# Questions at the Surface of a Response Regulator Receiver Domain

The patch that the binder covers is built from several neighbouring pieces of the target. One is the last helix, with E110, N113, A114, A117 and the chain's end at N119, A120 and T121. Beside it lie the strand residues G100, Y101 and L102, then P90 and M94. The far edge holds the first residues, M1 and I2, with the acidic E47 and D49, and the loop from P74 to K77. The patch is thus partly greasy, partly acidic, and rich in exposed backbone.

The target is a response regulator receiver domain-containing protein from Gammaproteobacteria, of a family that accepts a phosphoryl group from a partner kinase. The binder is an antibody Fv. Every structure and every verdict on binding here is a computed prediction of interface quality, and no experiment stands behind any of them.

Target sequence: MIKVLLVDDHELVRTGIRRILQDVKGFSVIGEVCSGEEAVQFCRKEEPDVVLMDIQMPGIGGLEATKRIIRYSPDVKIIVLTVHSEDPIPTKVMQIGAAGYLTKSAGPEEMINAVRAVNAT

Starting binder sequence: VH: QVQLKESGPGLVAPSQSLSITCTVSGFPLKKYHANWVRQPPEKGLEWLGMILSNGDTEYNSALKSRLSITKDNSKSQVFLKMNSLQTDDTARYYCAMSTKRGYGDYWGQGTLVTVSA VL: NIMMTQSPSSLAVSAGEKVTMSCKSSQSLYHKYILRNLLAWYQQKPGQSPKLLIYWASTRASGVPDRFTGSGSGTDFTLTINSVQTEDLAVYYCHQHYEGHTFGGGTKLEIK

In silico complex, binder last:
Amino acid sequence: MIKVLLVDDHELVRTGIRRILQDVKGFSVIGEVCSGEEAVQFCRKEEPDVVLMDIQMPGIGGLEATKRIIRYSPDVKIIVLTVHSEDPIPTKVMQIGAAGYLTKSAGPEEMINAVRAVNAT
Amino acid sequence: QVQLKESGPGLVAPSQSLSITCTVSGFPLKKYHANWVRQPPEKGLEWLGMILSNGDTEYNSALKSRLSITKDNSKSQVFLKMNSLQTDDTARYYCAMSTKRGYGDYWGQGTLVTVSA
Amino acid sequence: NIMMTQSPSSLAVSAGEKVTMSCKSSQSLYHKYILRNLLAWYQQKPGQSPKLLIYWASTRASGVPDRFTGSGSGTDFTLTINSVQTEDLAVYYCHQHYEGHTFGGGTKLEIK
Repeated sequence: MIKVLLVDDHELVRTGIRRILQDVKGFSVIGEVCSGEEAVQFCRKEEPDVVLMDIQMPGIGGLEATKRIIRYSPDVKIIVLTVHSEDPIPTKVMQIGAAGYLTKSAGPEEMINAVRAVNAT
Repeated sequence: QVQLKESGPGLVAPSQSLSITCTVSGFPLKKYHANWVRQPPEKGLEWLGMILSNGDTEYNSALKSRLSITKDNSKSQVFLKMNSLQTDDTARYYCAMSTKRGYGDYWGQGTLVTVSA
Repeated sequence: NIMMTQSPSSLAVSAGEKVTMSCKSSQSLYHKYILRNLLAWYQQKPGQSPKLLIYWASTRASGVPDRFTGSGSGTDFTLTINSVQTEDLAVYYCHQHYEGHTFGGGTKLEIK
């Protein structure tokens, strides 16, 4: 059972991702939050296996949240979600220690495969 | 200091089962993946399977029907069971722990298992 | 299943020489979501357990000397030892974990 935290400030995106993952054996969405600050607080209390982290959110945002979570809970695997795959952000994301990178346009099968691959690392 | 130690029977008769215990000290077993790898004498390494931190298992497809990997996080132990042993199952059996990079950074010394009539 | 082929099966060189060895996979090991080639190199000295040298195709593990260099991507990978030392006598294995886990057959390095 892979425990997943969803972090995105767009309710429709979170609902779509939850529906994809809830229908798959071996996955459990253990939380949904809408900000980087809430993601950091969630990971202090719970131990998700994988976090799907949106970059572009108000407040501290996804990159800063990723840095804080990894510092405090280095075993948590973070997949960063973005709309752009061709800018320098992927390099920076991997440098701060994210375990994976996925565009929001990825289909359900790609998302499932990414979560499984990252969890196995 | 991280330590892994395999403990097994040494000698097993053909057609019987093998049970090996890997005892882990120096880090929390529940947070990492545990692998079993074997090496026949003067031959290469063969991955047998793994148990993920969450308890899920993956096995070498060629051996899957004969293998069972379990663990006890409270005792910091990982277990390998292999059924229907034959002489070509003679090997040194290793446990190895994957760090968060997904590769085996810590290996035990291995335990030799000889299958002989 | 992903097959891993190493070549040569063995070689012998003098100390100080440069050595290269090849590892080829039956399919690409580049994972587009992880942005890495999921390939590692292990060193196994006589009578010892394997030791991780290189992961993600080209990243040296902690404590591994600079003379060990991993390169390649996709299906073709190379381990290079730029100035072989006598303590480098070992069998070298590549390993993939893109899908399942597979070791190559090994390359035995001997020092003349």

H: marks the heavy chain and L: the light chain, each numbered straight along its sequence; residues without a prefix are called the target's. Each mutant is compared with the parent sequence, the best design so far.

## The light chain's first loop on the last helix

Q: Two edits go into CDR-L1: I to M at L:34 and R to K at L:36. L:I34 packs against target A117, while L:R36 only grazes target M94. Does this raise binding?

A: It doesn't; predicted binding falls a long way, and the parent sequence stays. The model settles on no reliable pose, so the new contacts can't be read. Methionine is as greasy as isoleucine but more flexible, which may suit this spot less well, though the pair doesn't show which edit does the harm.

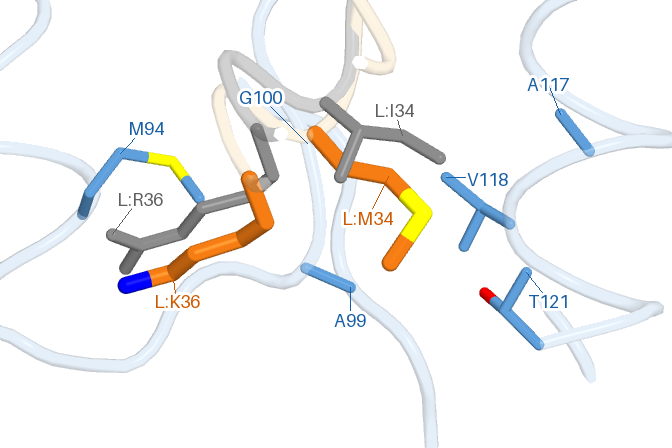
L:I34M and L:R36K, with the old side chains gray, the new ones orange and target residues M94, A99, G100, A117, V118 and T121 blue. In every panel, a dashed line is a polar contact in that particular model; the discussion ignores those that don't recur across predictions.

Q: Hypothetically, would H to Q at L:31, together with G to L at L:100 in CDR-L3, make this binder worse at binding the target or better? L:H31 packs on target A117, and L:G100 has no steady contact.

A: Better, by prediction, and both edits are carried forward. L:Q31 still packs on A117 and L:L100 still touches nothing steadily. Elsewhere H:L52 now packs on target N119, while L:Y33 loses a hydrogen bond to target E110. These contacts don't clearly explain the gain, or say which edit earns it.

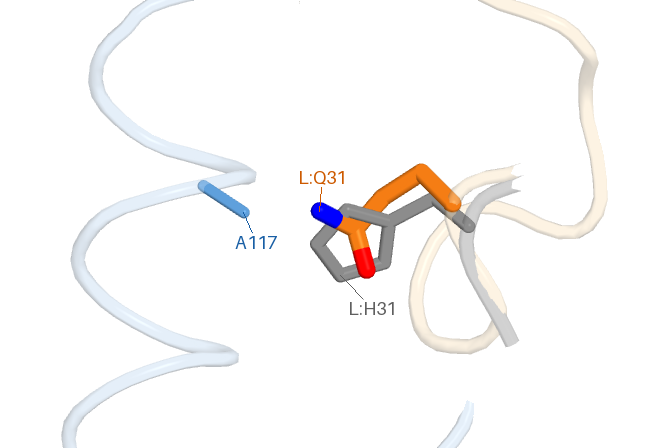
L:H31Q beside target A117.

## The heavy chain's second loop at the target's first residue

Q: In CDR-H2, N becomes D at H:54 and E becomes D at H:58. The side chain of H:N54 hydrogen-bonds to the backbone of target M1; H:E58 lightly touches target A120. Does this mutant bind the target more weakly?

A: Yes, much more weakly, according to the model, so the parent sequence is kept. H:D54 only brushes M1, I2 and N119, and H:D58 has no steady contact. H:D56 also loses its bond to the M1 backbone and H:L52 its packing on N119, though H:H33 gains a bond to the backbone of A120. A likely reason is the new negative charge at H:54, close to the target's acidic D49.

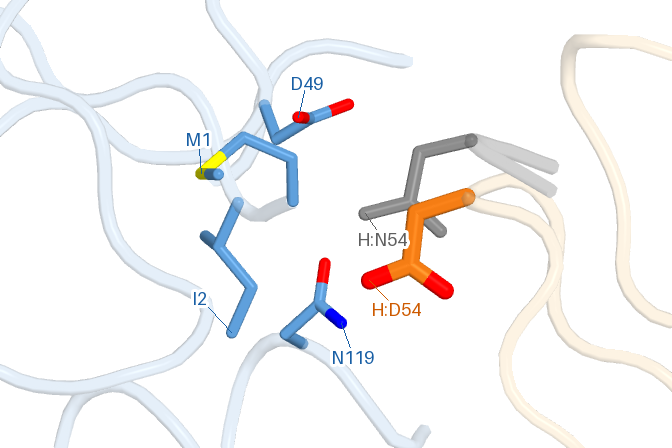
H:N54D with target residues M1, I2, D49 and N119.

## The greasy core and the end of the helix

Q: Evaluate the effect on affinity of I to L at L:34 with L to N at L:35. L:I34 packs on target A117, V118 and T121, and L:L35 on target P90, M94 and Y101.

A: Affinity is predicted to drop sharply, and neither edit is kept. No dependable pose emerges, so the contacts of the new residues are unknown. Polar asparagine is probably a poor match for the greasy surface of P90 and M94, but the edit at L:34 may contribute too.

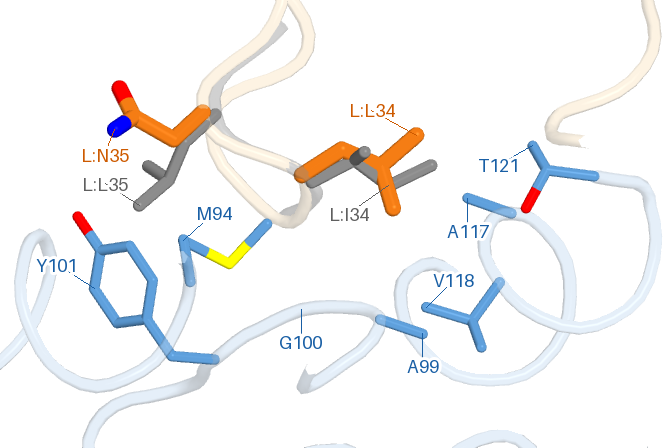
L:I34L and L:L35N with target residues M94, A99, G100, Y101, A117, V118 and T121.

Q: Say whether H to D at H:33 with R to H at H:101 raises binding. The side chain of H:H33 hydrogen-bonds to the backbone of target N119 and T121; H:R101 in CDR-H3 barely reaches T121.

A: It lowers it, and by a large margin in the prediction; the parent sequence stands. The mutant has no trustworthy pose. Aspartate is smaller than histidine and negatively charged, so it may not replace those hydrogen bonds, but the edit at H:101 is not ruled out as a cause.

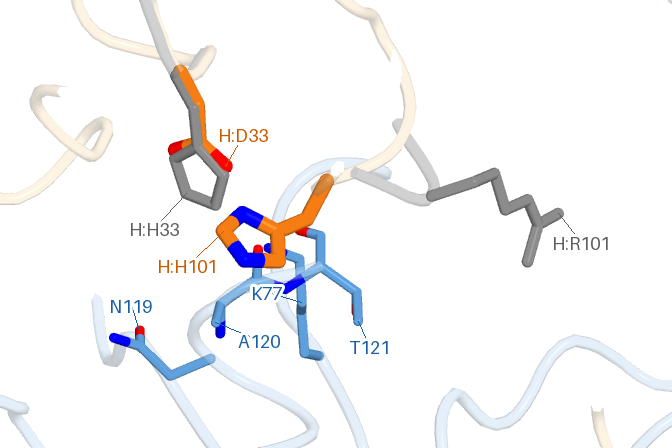
H:R101H and H:H33D laid onto the earlier design's pose, with target residues K77, N119, A120 and T121.

Q: Would R at H:33, combined with K to Y at L:32, make the binder better or worse? H:H33 still holds the backbone of target N119 and T121, and L:K32 forms a salt bridge with target E110.

A: Far worse, the model expects, and the parent sequence is unchanged. Again the pose is too uncertain to list new contacts. One edit puts a larger, charged side chain at H:33; the other removes the positive charge that faces E110. The second loss is the easier one to understand, but the two are not separated.

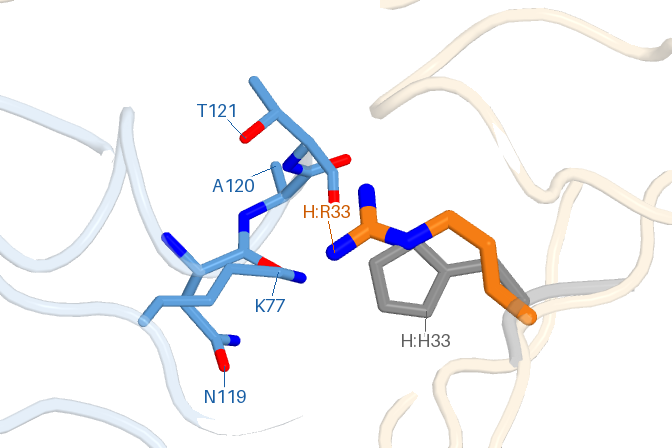
H:H33R laid onto the earlier design's pose, with target residues K77, N119, A120 and T121.

Q: Next come L to I at H:52 and L to Y at L:35. H:L52 packs on target N119; L:L35 packs on P90, M94 and Y101. Is the result a weaker binder of the target?

A: Yes, weaker by a wide margin in the prediction, and neither edit is adopted. The new side chains can't be placed with confidence. Tyrosine is bulkier than leucine and may not fit against P90 and M94, whereas leucine to isoleucine is a mild change; still, the blame can't be assigned.

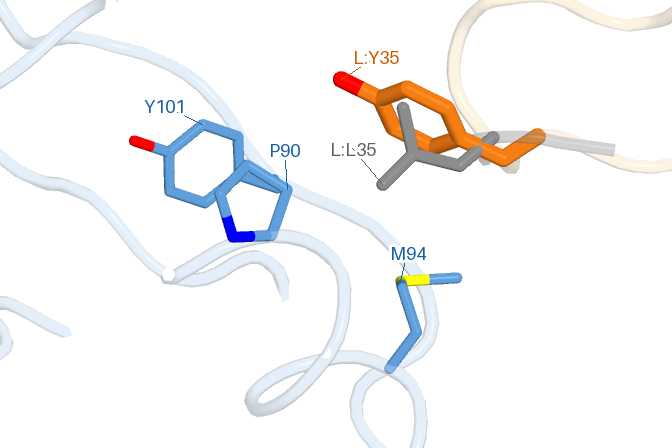
L:L35Y with target residues P90, M94 and Y101.

## The heavy chain's third loop and its neighbours

Q: What happens to affinity when Y becomes G at H:103 in CDR-H3 and R becomes K at L:36? Neither old residue has a steady contact with the target.

A: Affinity is predicted to increase, and both edits join the parent sequence. The new residues make no steady contact either, so the contacts leave the gain unexplained. One thing is learned: K at L:36 is acceptable in this background, which shifts suspicion for the earlier failure of I34M with R36K toward methionine at L:34.

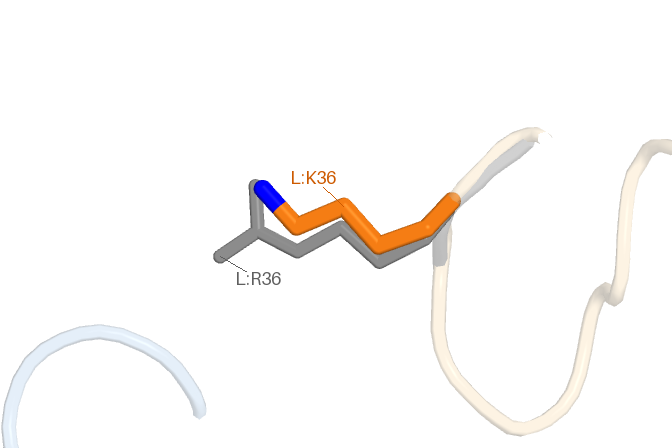
L:R36K, with no target residue close enough to be drawn.

Q: Do two histidines, L to H at H:52 and K to H at H:100, raise binding? H:L52 packs on target N119 and A120, and H:K100 lightly touches P74, D75, K77 and T121.

A: They don't; predicted binding is lower, and the parent sequence remains. H:H52 keeps N119 but loses A120, while H:H100 packs on D75, K77 and T121. H:N54 also gives up its bond to the M1 backbone. Histidine is more polar than leucine, which may weaken the packing at H:52, even as H:100 gains contact.

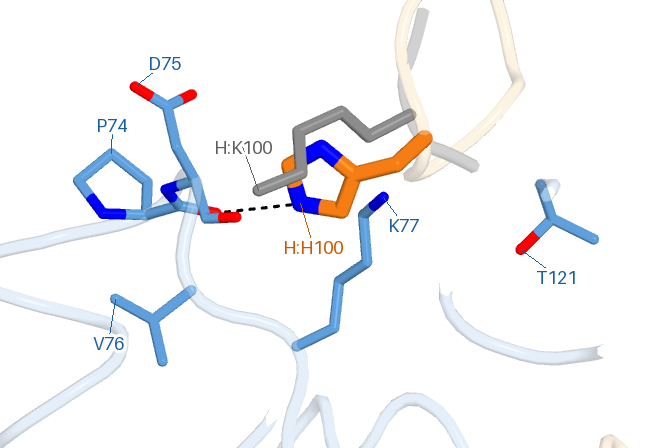
H:K100H with target residues P74, D75, V76, K77 and T121.

Q: Consider K to Y at L:32 and Y to E at L:33. L:K32 pairs with target E110. L:Y33 bonds backbone to backbone with target Y101, and its side chain packs on L102, E110, N113 and A114. Better or worse?

A: Much worse, as modelled, and the parent sequence carries on. The pose is lost, so nothing firm can be said of the new contacts. Charge offers a plausible reason: a positive side chain leaves and a negative one arrives, both near the acidic E110.

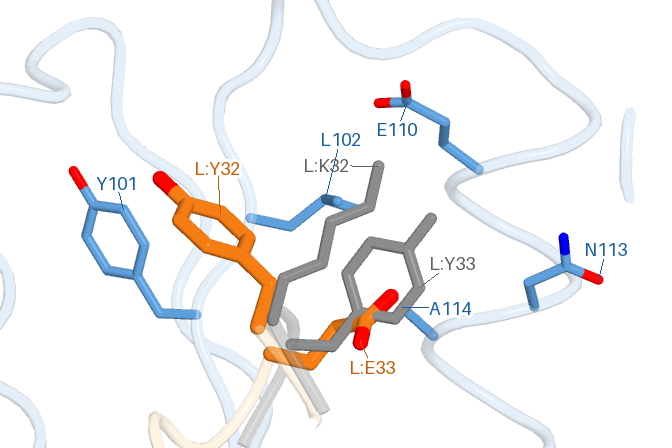
L:Y33E and L:K32Y laid onto the earlier design's pose, with target residues Y101, L102, E110, N113 and A114.

Q: Does E to Q at H:58, with T to N at H:99, weaken the binder? H:E58 just touches target A120 and H:T99 just touches T121.

A: No, it is predicted to be a stronger one, and both edits are carried forward. H:Q58 still grazes A120, and H:N99 now lightly touches D75 and K77 instead of T121. H:N54 loses its packing on target D49. Such faint contacts don't account for the improvement.

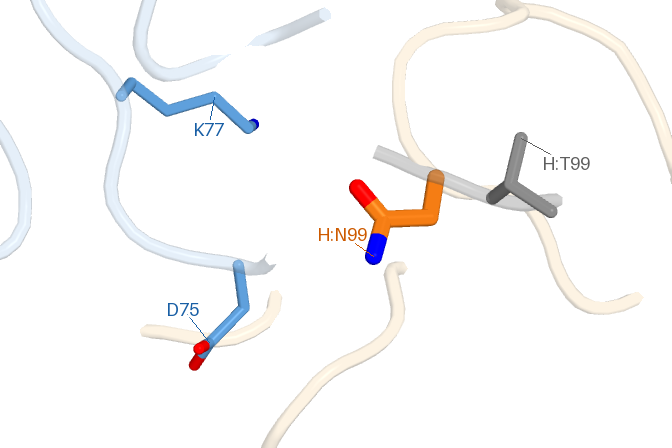
H:T99N with target residues D75 and K77.

Q: Evaluate L to F at H:52 with I to T at L:34. H:L52 packs on target N119 and A120; L:I34 packs on A117, V118 and T121.

A: Affinity is predicted to fall heavily, and the parent sequence is retained. H:F52 packs only on A120, and L:T34 only on V118. H:R101 gains a salt bridge with D75, but H:K30 loses its own with E47 and H:N54 its bond to the M1 backbone. Threonine is smaller and more polar than isoleucine, which probably costs packing at L:34; the share due to H:52 is unknown.

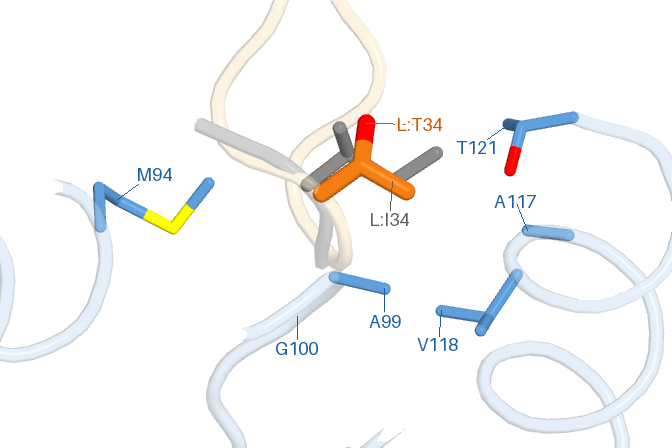
L:I34T with target residues M94, A99, G100, A117, V118 and T121.

## The acidic edge, the loop and the strand

Q: K becomes T at H:30, and H becomes N at L:97. H:K30 makes a salt bridge with target E47, and L:H97 packs on T121. Does binding rise?

A: It doesn't; predicted binding is about the same, and the parent sequence is kept. H:T30 has no steady contact and L:N97 barely meets T121. Two visible contacts fade with little net effect, which the contacts alone don't explain.

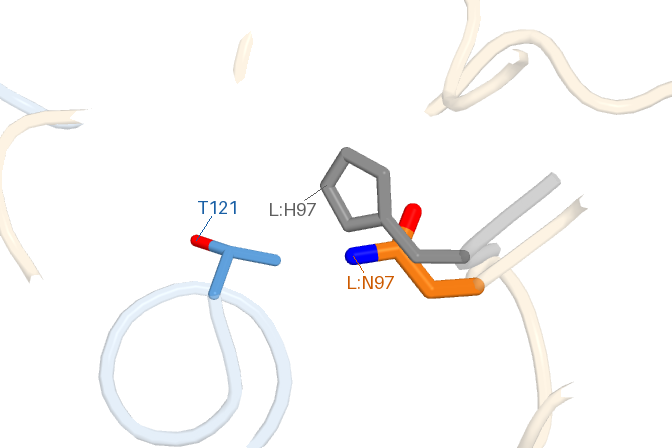
L:H97N with target residue T121.

Q: Would D to F at H:56 and K to S at H:100 improve the binder or harm it? The side chain of H:D56 bonds to the backbone of target M1; that of H:K100 bonds to the backbone of P74 and packs on K77.

A: Harm it, by prediction, so neither edit is kept. H:F56 packs on I2, and H:S100 keeps K77 but not P74. H:N54 gains hydrogen bonds to D49 and N119 and packs on D49, but loses the M1 backbone; H:K30 loses E47, and H:H33 loses the N119 backbone. Phenylalanine's side chain can't form the hydrogen bond that aspartate made, a likely part of the cost.

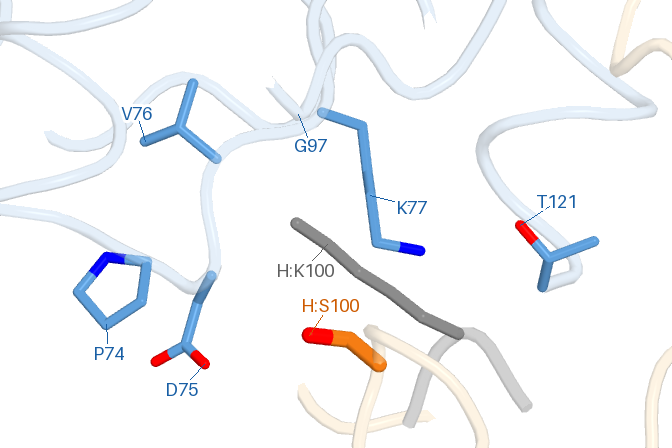
H:K100S with target residues P74, D75, V76, K77, G97 and T121.

Q: Is the binder weaker with K to L at H:30 and L to I at L:35? H:K30 pairs with target E47, and L:L35 packs on P90 and M94.

A: Yes, it is predicted to be weaker, and the parent sequence stays. H:L30 has no steady contact, but L:I35 packs on P90, M94 and also Y101. Since losing the E47 salt bridge came without a net cost in the mutant with H:T30, that loss alone is a doubtful explanation, and the contacts don't supply a better one.

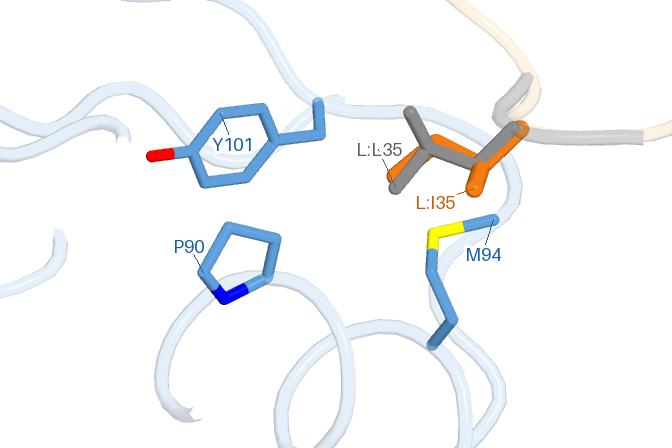
L:L35I with target residues P90, M94 and Y101.

Q: What do K to I at H:100 and Y to D at L:33 do to affinity? H:K100 holds the P74 backbone and packs on K77; L:Y33 pairs with the Y101 backbone and packs on L102, E110, N113 and A114.

A: Affinity is predicted to decrease greatly, and the parent sequence is left as it was. No pose can be relied on. Aspartate gives up tyrosine's aromatic bulk and places a negative charge near E110, a probable reason, although the edit at H:100 comes with it.

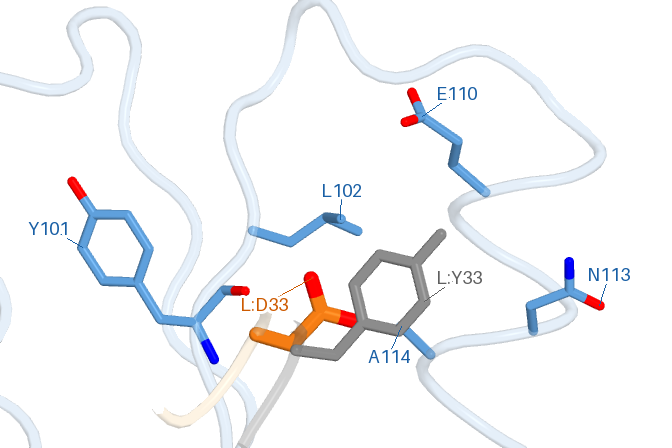
L:Y33D laid onto the earlier design's pose, with target residues Y101, L102, E110, N113 and A114.

## What this surface asks of a binder

The best design overall is the parent sequence formed by the edits at H:58 and H:99. It carries L:H31Q, L:G100L, H:Y103G, L:R36K, H:E58Q and H:T99N, and is predicted to bind far better than the start.

Final binder sequence: VH: QVQLKESGPGLVAPSQSLSITCTVSGFPLKKYHANWVRQPPEKGLEWLGMILSNGDTQYNSALKSRLSITKDNSKSQVFLKMNSLQTDDTARYYCAMSNKRGGGDYWGQGTLVTVSA VL: NIMMTQSPSSLAVSAGEKVTMSCKSSQSLYQKYILKNLLAWYQQKPGQSPKLLIYWASTRASGVPDRFTGSGSGTDFTLTINSVQTEDLAVYYCHQHYELHTFGGGTKLEIK

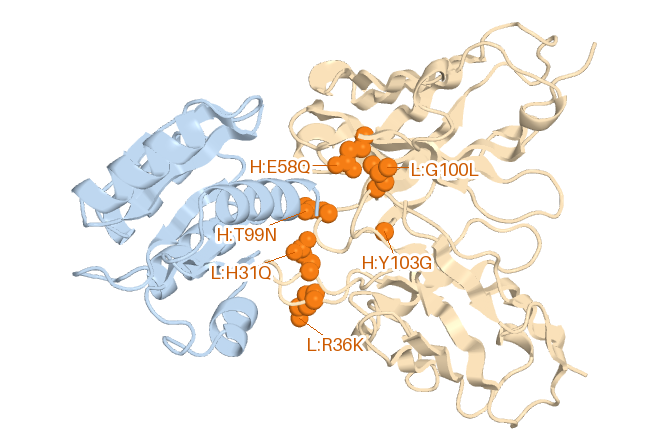
The whole final complex, target pale blue and binder pale orange, with the side chains that differ from the start as orange spheres.

The predictions favor leaving the main contact residues alone and editing around them. All six retained edits fall where the old residue had light contact, none, or, at L:31, packing that its replacement keeps. Because edits always came in pairs, each lesson about a single position is provisional.

In CDR-L1, the favored pattern is a positive lysine at L:32 facing E110, an aromatic tyrosine at L:33 against L102 and the helix, isoleucine at L:34 on A117, V118 and T121, and leucine at L:35 on P90 and M94. Acidic residues at L:33 are best avoided near E110. Being greasy is not enough at L:34 or L:35, since every replacement tried there, greasy ones included, belonged to a losing pair.

On the heavy chain, the predictions favor side chains that can hydrogen-bond to exposed backbone: histidine at H:33 for the helix end, with asparagine at H:54 and aspartate at H:56 for M1. Leucine at H:52 suits N119 and A120, and lysine at H:100 suits P74 and K77; no replacement tried at either was in a winning pair. An added negative charge at H:54 looks risky beside D49. The lysine at H:30 seems more negotiable, because threonine there, paired with asparagine at L:97, left predicted binding unchanged.